Biochemist: The target is Two component regulator three Y domain-containing protein, and the binder is a nanobody; both chains are numbered straight through from the first residue shown.
Target sequence: MTNEVNWEAAYNDLKSQITFMMEDTRQLLVDNPVKLKINKIVVDKDETFSSLIVDASGDTMMYACYLYHQRSKKELVKTKYQYSNTFVFQLPKGKYFARLFVKNRMTGQKEIDTISFTV
Starting nanobody: QVQLQESGGGLVQPGGSLRLSCAASGFTFDNVALGWFRQAPGKEREFVAASFSGSDLTNYADSVKGRFTISTDNAKNTVYLQMNSLNSGDTAVYYCAAYRARLTRDGTVSRYWYWGQGTQVTVSS

Predicted complex (target, then binder):
């Protein structure tokens, strides 16, 4: 006995099921929001790059970062919102502070925190 | 799988120009730094230029400021390095690189470097 699978139809069915699952999950998140919270901001320094990593809890989160010189308060960077919680910069030696933003893309709820660091 | 492929290297006379390209796959530009590094024979690999996702910020090594320009084309998933006013000190293998850092569940930071195979740039009369 042999059963032949129409792999193209099976692939399209799976793709449709994934799409429906994603839409259903999105609606559940809108109806039952997890509280948006910034738990901590981690500063990681490599020889070349400095990374700011936002550890946050919430649904459908997007992240932004504003970076400044600490003393002059000169604005160096204003990022757009992105899905990644990580911001990587090549920075000269100096003192900086950053404002980190997290928002729920679906509800518009937003949380802000700051961190100061030396490179 | 992150993959980086450089092109556009070659031989050029002093004062000339070259444009390097790096085709990237296996990641979105919103979670990595993209950049160019170079390594001359007998020297350590050195930073040349970087572009950062989510911002217009670009940074350059002092030795190339005003002569080199990094740019990206997100639609083509490609990063470029325009090199003008080349001199013999620019002779090197040029590498496209991507860098990301990730906070793991146990609270440590994992750092990931992805490198292309390199493209030779030679500046000689």
Nothing here has been tested at the bench: the structures, and every verdict on binding, come from a model's predictions. The first mutant is A33D. A33 sits in CDR1 and packs against target F49 and V88. What does an acid do there?

Structural biologist: A33D is predicted to be damaging, by a large margin, so the parent stays as it is. The model finds no reliable placement for D33, which leaves no new contacts to read. The likely reason is polarity: A33 is small and nonpolar against a phenylalanine and a valine, and a charged carboxylate gains nothing from such neighbors.

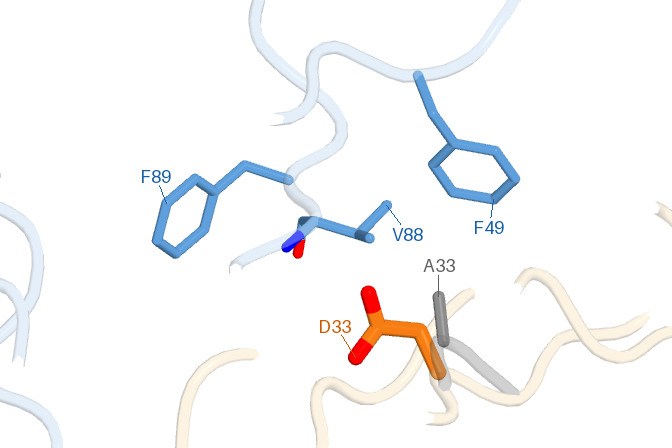
Close-up of A33D laid onto the parent's pose, near target F49, V88 and F89, with the old side chain gray, the new one orange and the target's residues blue. Here and below, any dashes link polar atoms that lie close in one sampled model; the text follows the consensus of the predictions, so the two can differ.

Biochemist: Next is G54L + L103I. G54, in CDR2, pairs backbone to backbone with target K80. L103, in CDR3, packs on target V42 and I53. Both new side chains are greasy.

Structural biologist: The double mutant ranks far worse in silico, and the parent is kept. I103 still packs on target V42 and I53, so the visible change is at position 54: L54 now lies against target Q82, and the backbone hydrogen bond to K80 is gone. Losing that bond for a nonpolar side chain beside a polar glutamine looks like a poor trade, though the two mutations were not separated.

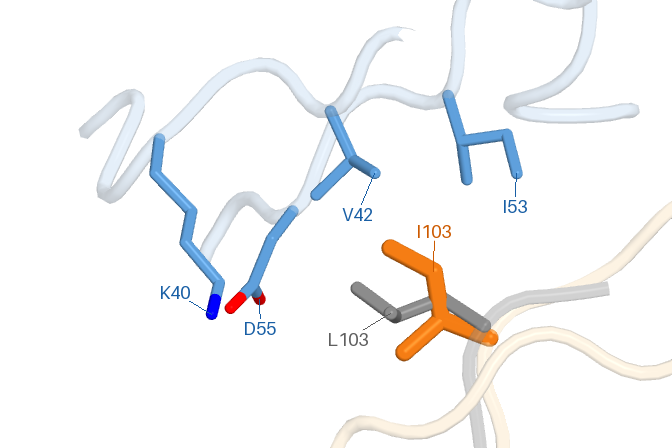
Close-up of L103I with target K40, V42, I53 and D55.

Biochemist: Now F52Y + V109E. F52 is a CDR2 residue packed on target F49, V88, F89 and Q90. V109 is in CDR3, against target D44 and I53. One mutation adds a hydroxyl, the other a negative charge.

Structural biologist: Together they are predicted to be strongly deleterious, so neither is carried forward. The model gives no dependable position for Y52 or E109. The chemistry raises more concern about E109, since it would put an acid where valine had been packing beside the acidic D44. That is only a suspicion, because the pair was tried as a unit.

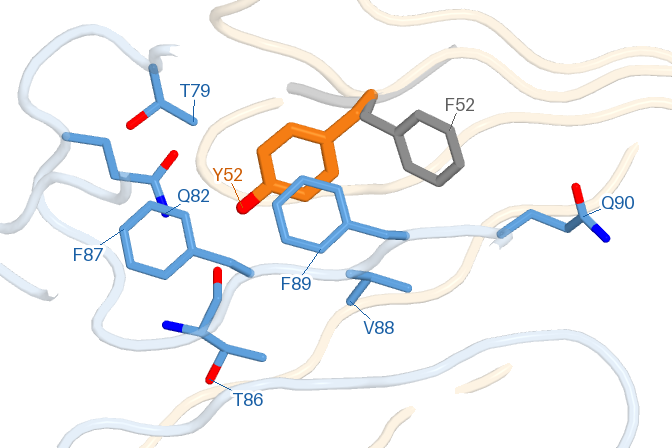
Close-up of F52Y laid onto the parent's pose, with target T79, Q82, T86, F87, V88, F89 and Q90.

Biochemist: A101Q is a single mutation in CDR3. A101 uses its backbone to hydrogen-bond with target T86. Can a longer, polar side chain be added without disturbing that?

Structural biologist: Apparently not. The mutant scores far below the parent, which remains the reference. Q101 has no pose worth interpreting, so the fate of the T86 bond is unknown. A reasonable inference is that the site has little room beyond a methyl group.

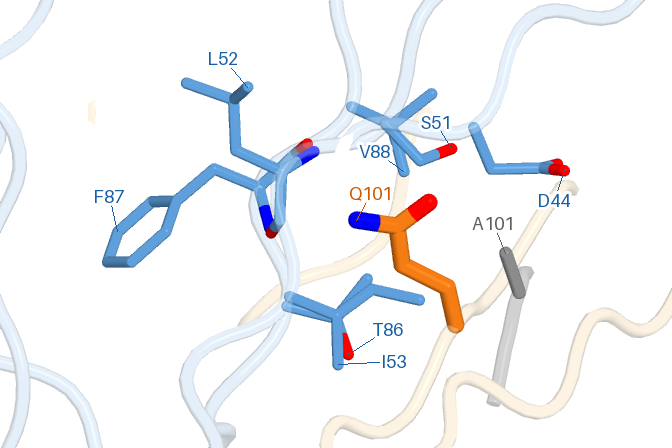
Close-up of A101Q laid onto the parent's pose, with target D44, S51, L52, I53, T86, F87 and V88.

Biochemist: D106S + S110E changes two other CDR3 residues. Neither D106 nor S110 has a lasting contact with the target. One mutation removes a negative charge and the other adds one.

Structural biologist: The pair is predicted to be neutral, and the parent is unchanged. S106 and E110 make no steady contact either. The binder's N31 picks up packing on target S84, but this brings no clear gain. Since both positions sit away from the target's side chains, tolerance is unsurprising.

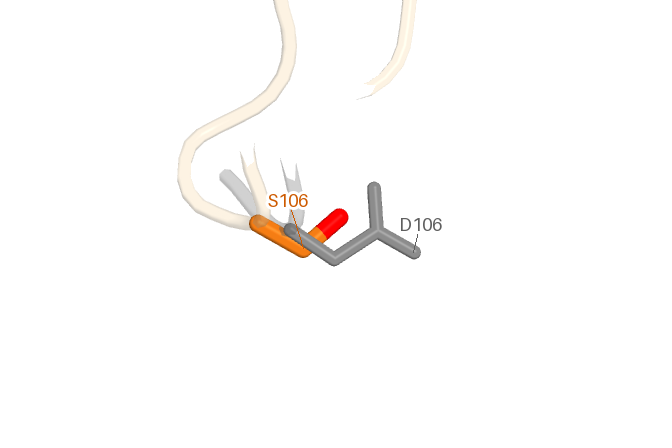
Close-up of D106S, with the old binder laid onto the new pose and no target residue close enough to be drawn.

Biochemist: Y99R is next. Y99, in CDR3, packs on target D46, F49 and V88. With an aspartate so near, could arginine find a partner?

Structural biologist: The prediction is a large loss, and the parent holds. R99 is not placed with any confidence, so no salt bridge to D46 can be claimed. Y99's aromatic ring probably matters for covering F49 and V88, and arginine doesn't replace it.

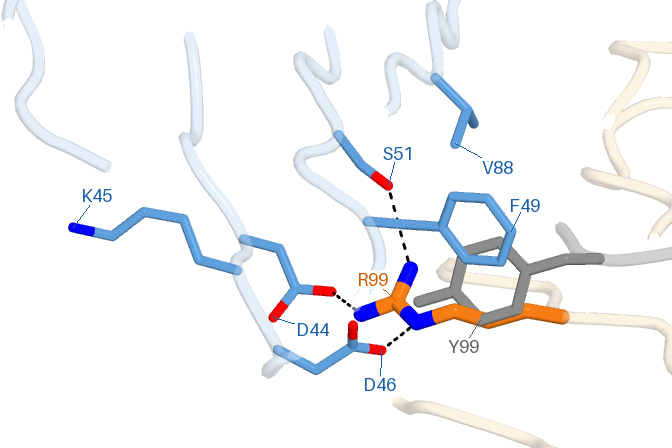
Close-up of Y99R with target D44, K45, D46, F49, S51 and V88.

Biochemist: Back to CDR3 position 101 with A101W. The parent still has alanine there, with its backbone bonded to target T86. This time the side chain is large and aromatic.

Structural biologist: A101W underperforms the parent badly in silico and is dropped. W101 has no trustworthy pose. Glutamine and tryptophan differ in polarity but are both much bigger than alanine, so size is the simplest shared explanation.

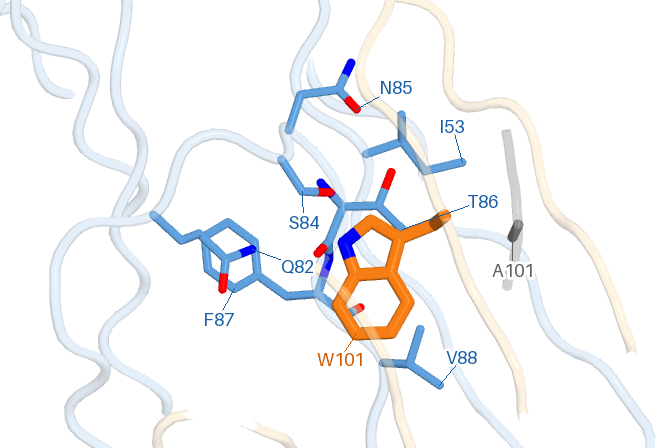
Close-up of A101W laid onto the parent's pose, with target I53, Q82, S84, N85, T86, F87 and V88.

Biochemist: The next mutant is N31G + F52Y. N31, in CDR1, makes only slight contact with target S84. F52, in CDR2, packs on target F49, V88, F89 and Q90.

Structural biologist: This one is predicted to be advantageous, and it becomes the new parent. Y52 still packs on V88 and F89, adds F87, and its side chain hydrogen-bonds to Q82 and to the backbone of T86. G31 touches the target only lightly, but its neighbor D30 now packs on Q82 and bonds to the backbone of Y83 and S84. A plausible reading is that tyrosine keeps the aromatic surface while adding a polar group. The share owed to each mutation is unresolved.

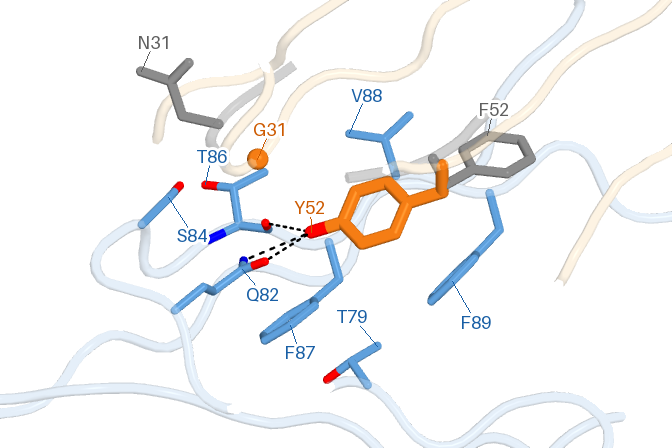
Close-up of F52Y and N31G with target T79, Q82, S84, T86, F87, V88 and F89.

Biochemist: On the parent carrying G31 and Y52, the mutant is Y99V + L103I, both in CDR3. Y99 packs on target D46, F49 and V88; L103 packs on target V42, I53 and D55. Both replacements stay hydrophobic.

Structural biologist: It ranks far below the parent, which is retained. Neither V99 nor I103 has a pose that can be relied on. Valine is nonpolar but lacks tyrosine's ring, so lost aromatic surface may again be the problem. L103I came along too, so the blame can't be assigned firmly.

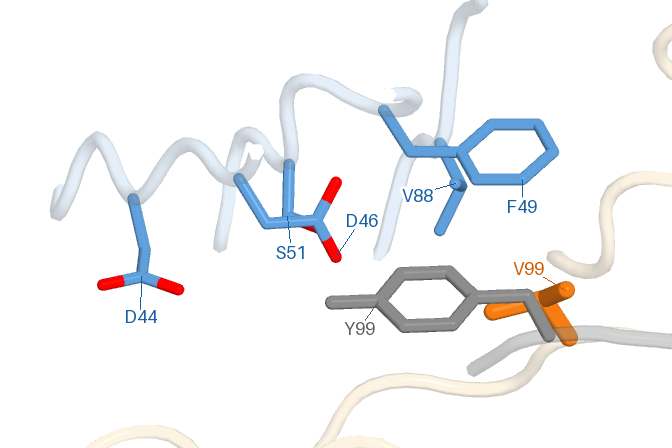
Close-up of Y99V with target D44, D46, F49, S51 and V88.

Biochemist: N59F swaps a polar CDR2 residue for an aromatic one. N59 packs on target Q90 and hydrogen-bonds to both its side chain and its backbone.

Structural biologist: The mutation is predicted to be tolerated, with no real change in rank, so the parent keeps N59. F59 packs on F89 and Q90 in place of the hydrogen bonds, while the backbone bond between the binder's G54 and target K80 disappears. Added hydrophobic contact may roughly offset the lost polar ones.

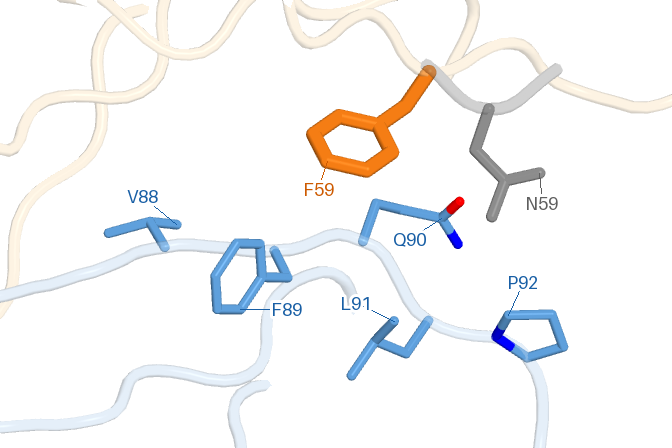
Close-up of N59F with target V88, F89, Q90, L91 and P92.

Biochemist: G31K + S55M comes next. G31, in CDR1, lies lightly near target Q82, S84, T86 and V88. S55, in CDR2, packs on target V77. Both side chains get longer.

Structural biologist: The combination is predicted to be heavily damaging, and the parent stands. K31 and M55 both lack a believable placement. Bulk is a possible cause at either position, but the contacts don't explain the result.

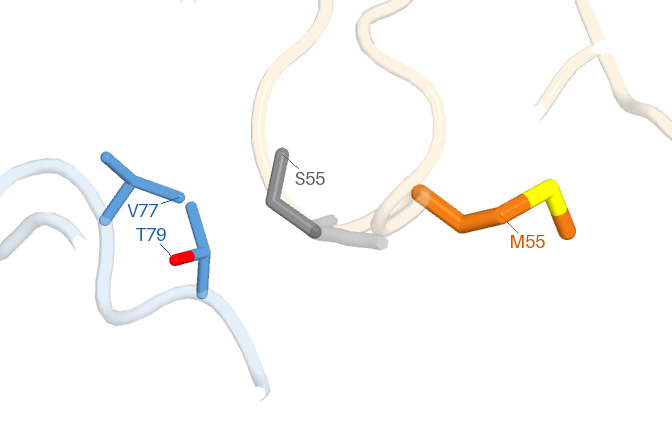
Close-up of S55M laid onto the parent's pose, with target V77 and T79.

Biochemist: Consider D56I + W113K. D56, in CDR2, has no steady target contact. W113, in CDR3, packs on target T48 and F49. Lysine would sit near acidic residues.

Structural biologist: The mutant ranks worse than the parent, plainly though not drastically, so it isn't adopted. K113 does form salt bridges with target D46 and E47, and the binder's F37 gains packing on F49. Against that, W113's packing is gone, as are A50's contact with F49 and G54's backbone bond to K80. The new charge pairs seem not to repay the lost hydrophobic contact, although D56I may contribute.

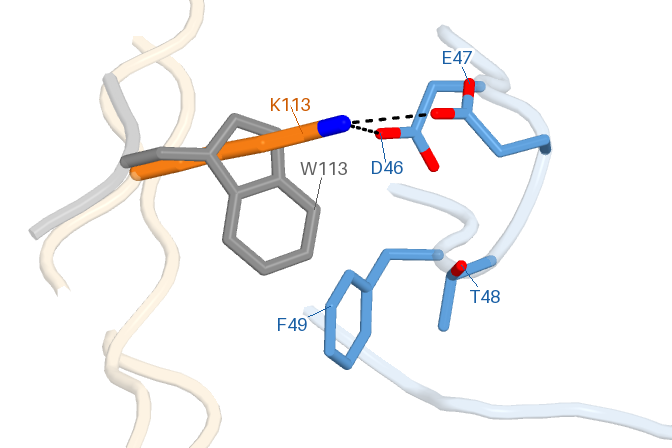
Close-up of W113K with target D46, E47, T48 and F49.

Biochemist: A101M tries position 101 in CDR3 again, now with a flexible, nonpolar side chain. A101 still bonds through its backbone to target T86.

Structural biologist: Methionine is predicted to be strongly deleterious as well, and A101 stays in the parent. M101 can't be placed reliably. With polar, aromatic and flexible nonpolar replacements all failing, limited space remains the explanation that fits them all.

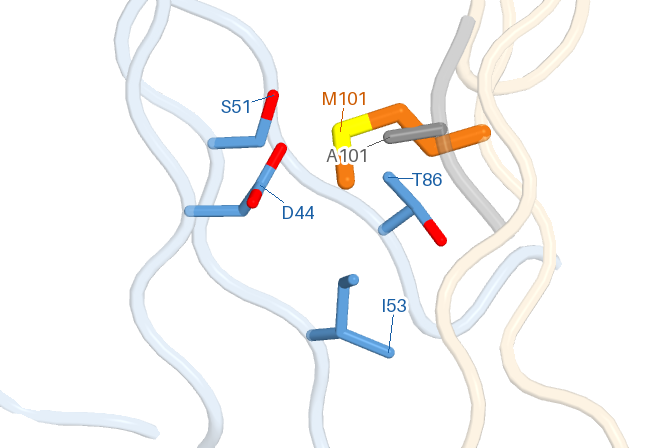
Close-up of A101M with target D44, S51, I53 and T86.

Biochemist: G31R tests a long, positively charged side chain in CDR1 by itself. The parent's G31 only brushes target Q82, S84, T86 and V88.

Structural biologist: It scores far below the parent and is not kept. R31 does gain a hydrogen bond to Q82, but D30 loses its packing on Q82 and its bonds to the backbone of Y83 and S84. The bulky arginine probably disturbs its neighbor, costing more than the new bond returns.

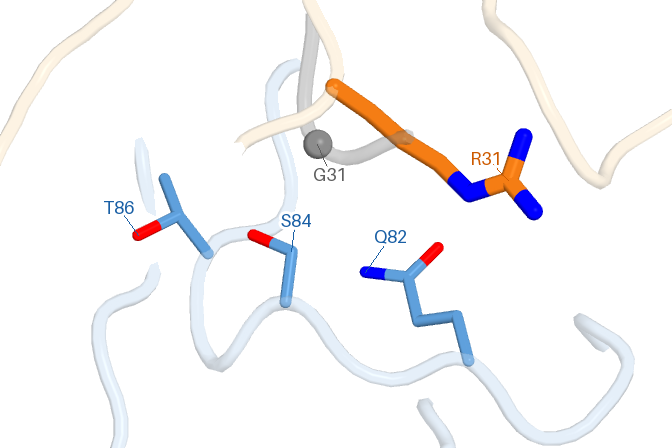
Close-up of G31R with target Q82, S84 and T86.

Biochemist: R111H changes a charged CDR3 residue. R111 forms a salt bridge with target D44. Is histidine enough?

Structural biologist: It is predicted to be neutral, and the parent keeps R111. H111 hydrogen-bonds to D44 and packs on it, while N59 loses its bond to the backbone of Q90. Histidine can still offer D44 a polar partner, which may be why the swap costs so little.

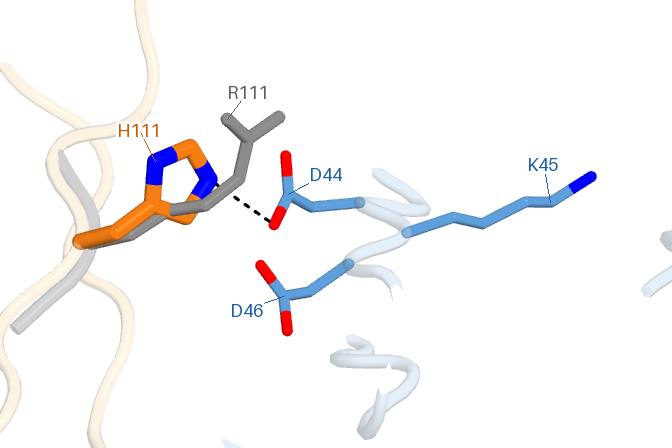
Close-up of R111H with target D44, K45 and D46.

Biochemist: G54N returns to the CDR2 glycine whose backbone pairs with the backbone of target K80. This time the added side chain is small and polar.

Structural biologist: G54N outperforms the parent in silico and replaces it. The backbone bond to K80 survives, and N54 also packs on K80 and hydrogen-bonds to Q82. N59's bond to the backbone of Q90 is lost. A compact polar side chain seems to suit this polar stretch of the target.

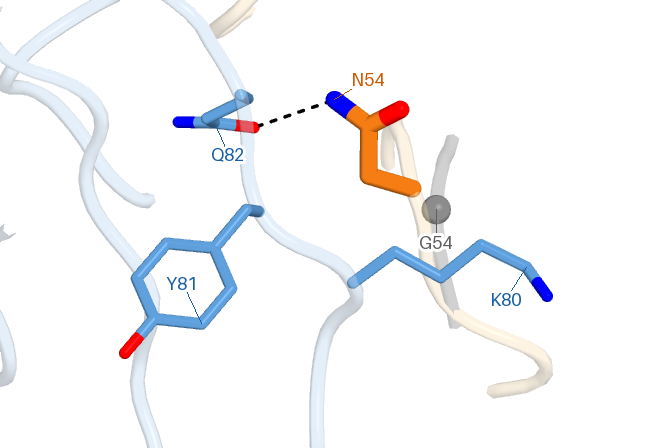
Close-up of G54N with target K80, Y81 and Q82.

Biochemist: With N54 now in the parent, the mutant is N59P + R111Y. N59, in CDR2, packs on target Q90, and R111, in CDR3, holds its salt bridge with target D44.

Structural biologist: The pair is predicted to be severely damaging, so the parent survives intact. Neither P59 nor Y111 has a pose to trust. Tyrosine cannot supply arginine's positive charge opposite D44, and proline cannot supply asparagine's polar side chain; which loss matters more is unknown.

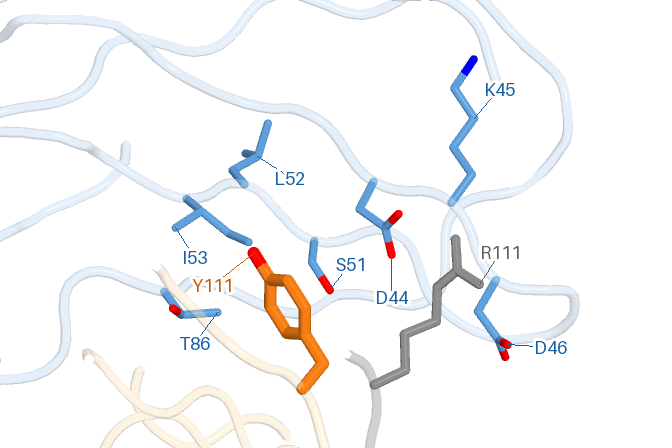
Close-up of R111Y laid onto the parent's pose, with target D44, K45, D46, S51, L52, I53 and T86.

Biochemist: Which design is best overall, then?

Structural biologist: The parent from G54N, which differs from the start by N31G, F52Y and G54N. It is predicted to rank far better than the starting nanobody.
Final nanobody: QVQLQESGGGLVQPGGSLRLSCAASGFTFDGVALGWFRQAPGKEREFVAASYSNSDLTNYADSVKGRFTISTDNAKNTVYLQMNSLNSGDTAVYYCAAYRARLTRDGTVSRYWYWGQGTQVTVSS

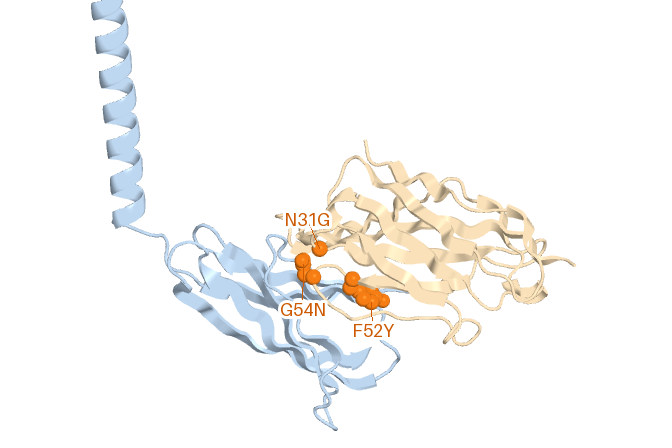
The whole final complex, target pale blue and binder pale orange, with the side chains that differ from the start as orange spheres.

Biochemist: What does this target want from a binder?

Structural biologist: The predictions favor aromatic and nonpolar side chains over the patch around target F49, V88 and F89. Keep position 33 small and uncharged, keep tyrosine at 99, and use an aromatic at 52. Tyrosine works at 52, though it was favorable only alongside N31G. Tryptophan is the better-supported choice at 113, since lysine ranked worse, albeit together with D56I.

Position 101 should stay alanine beside T86, because every larger side chain tried there did badly. Glycine suits 31: arginine alone was damaging, and lysine failed in company with S55M. At 54, asparagine fits the polar neighborhood of K80 and Q82, whereas leucine fared badly in a double mutant.

Near D44, favor arginine or histidine at 111 and a nonpolar residue at 109; the cases against tyrosine and glutamate there both rest on double mutants. Position 59 accepts asparagine or phenylalanine, and 106 and 110 look permissive. Leucine at 103 is worth keeping, but isoleucine was never tested alone. Above all, avoid burying charge against the hydrophobic patch, adding bulk at 31 or 101, or counting on a new polar contact to make up for lost packing.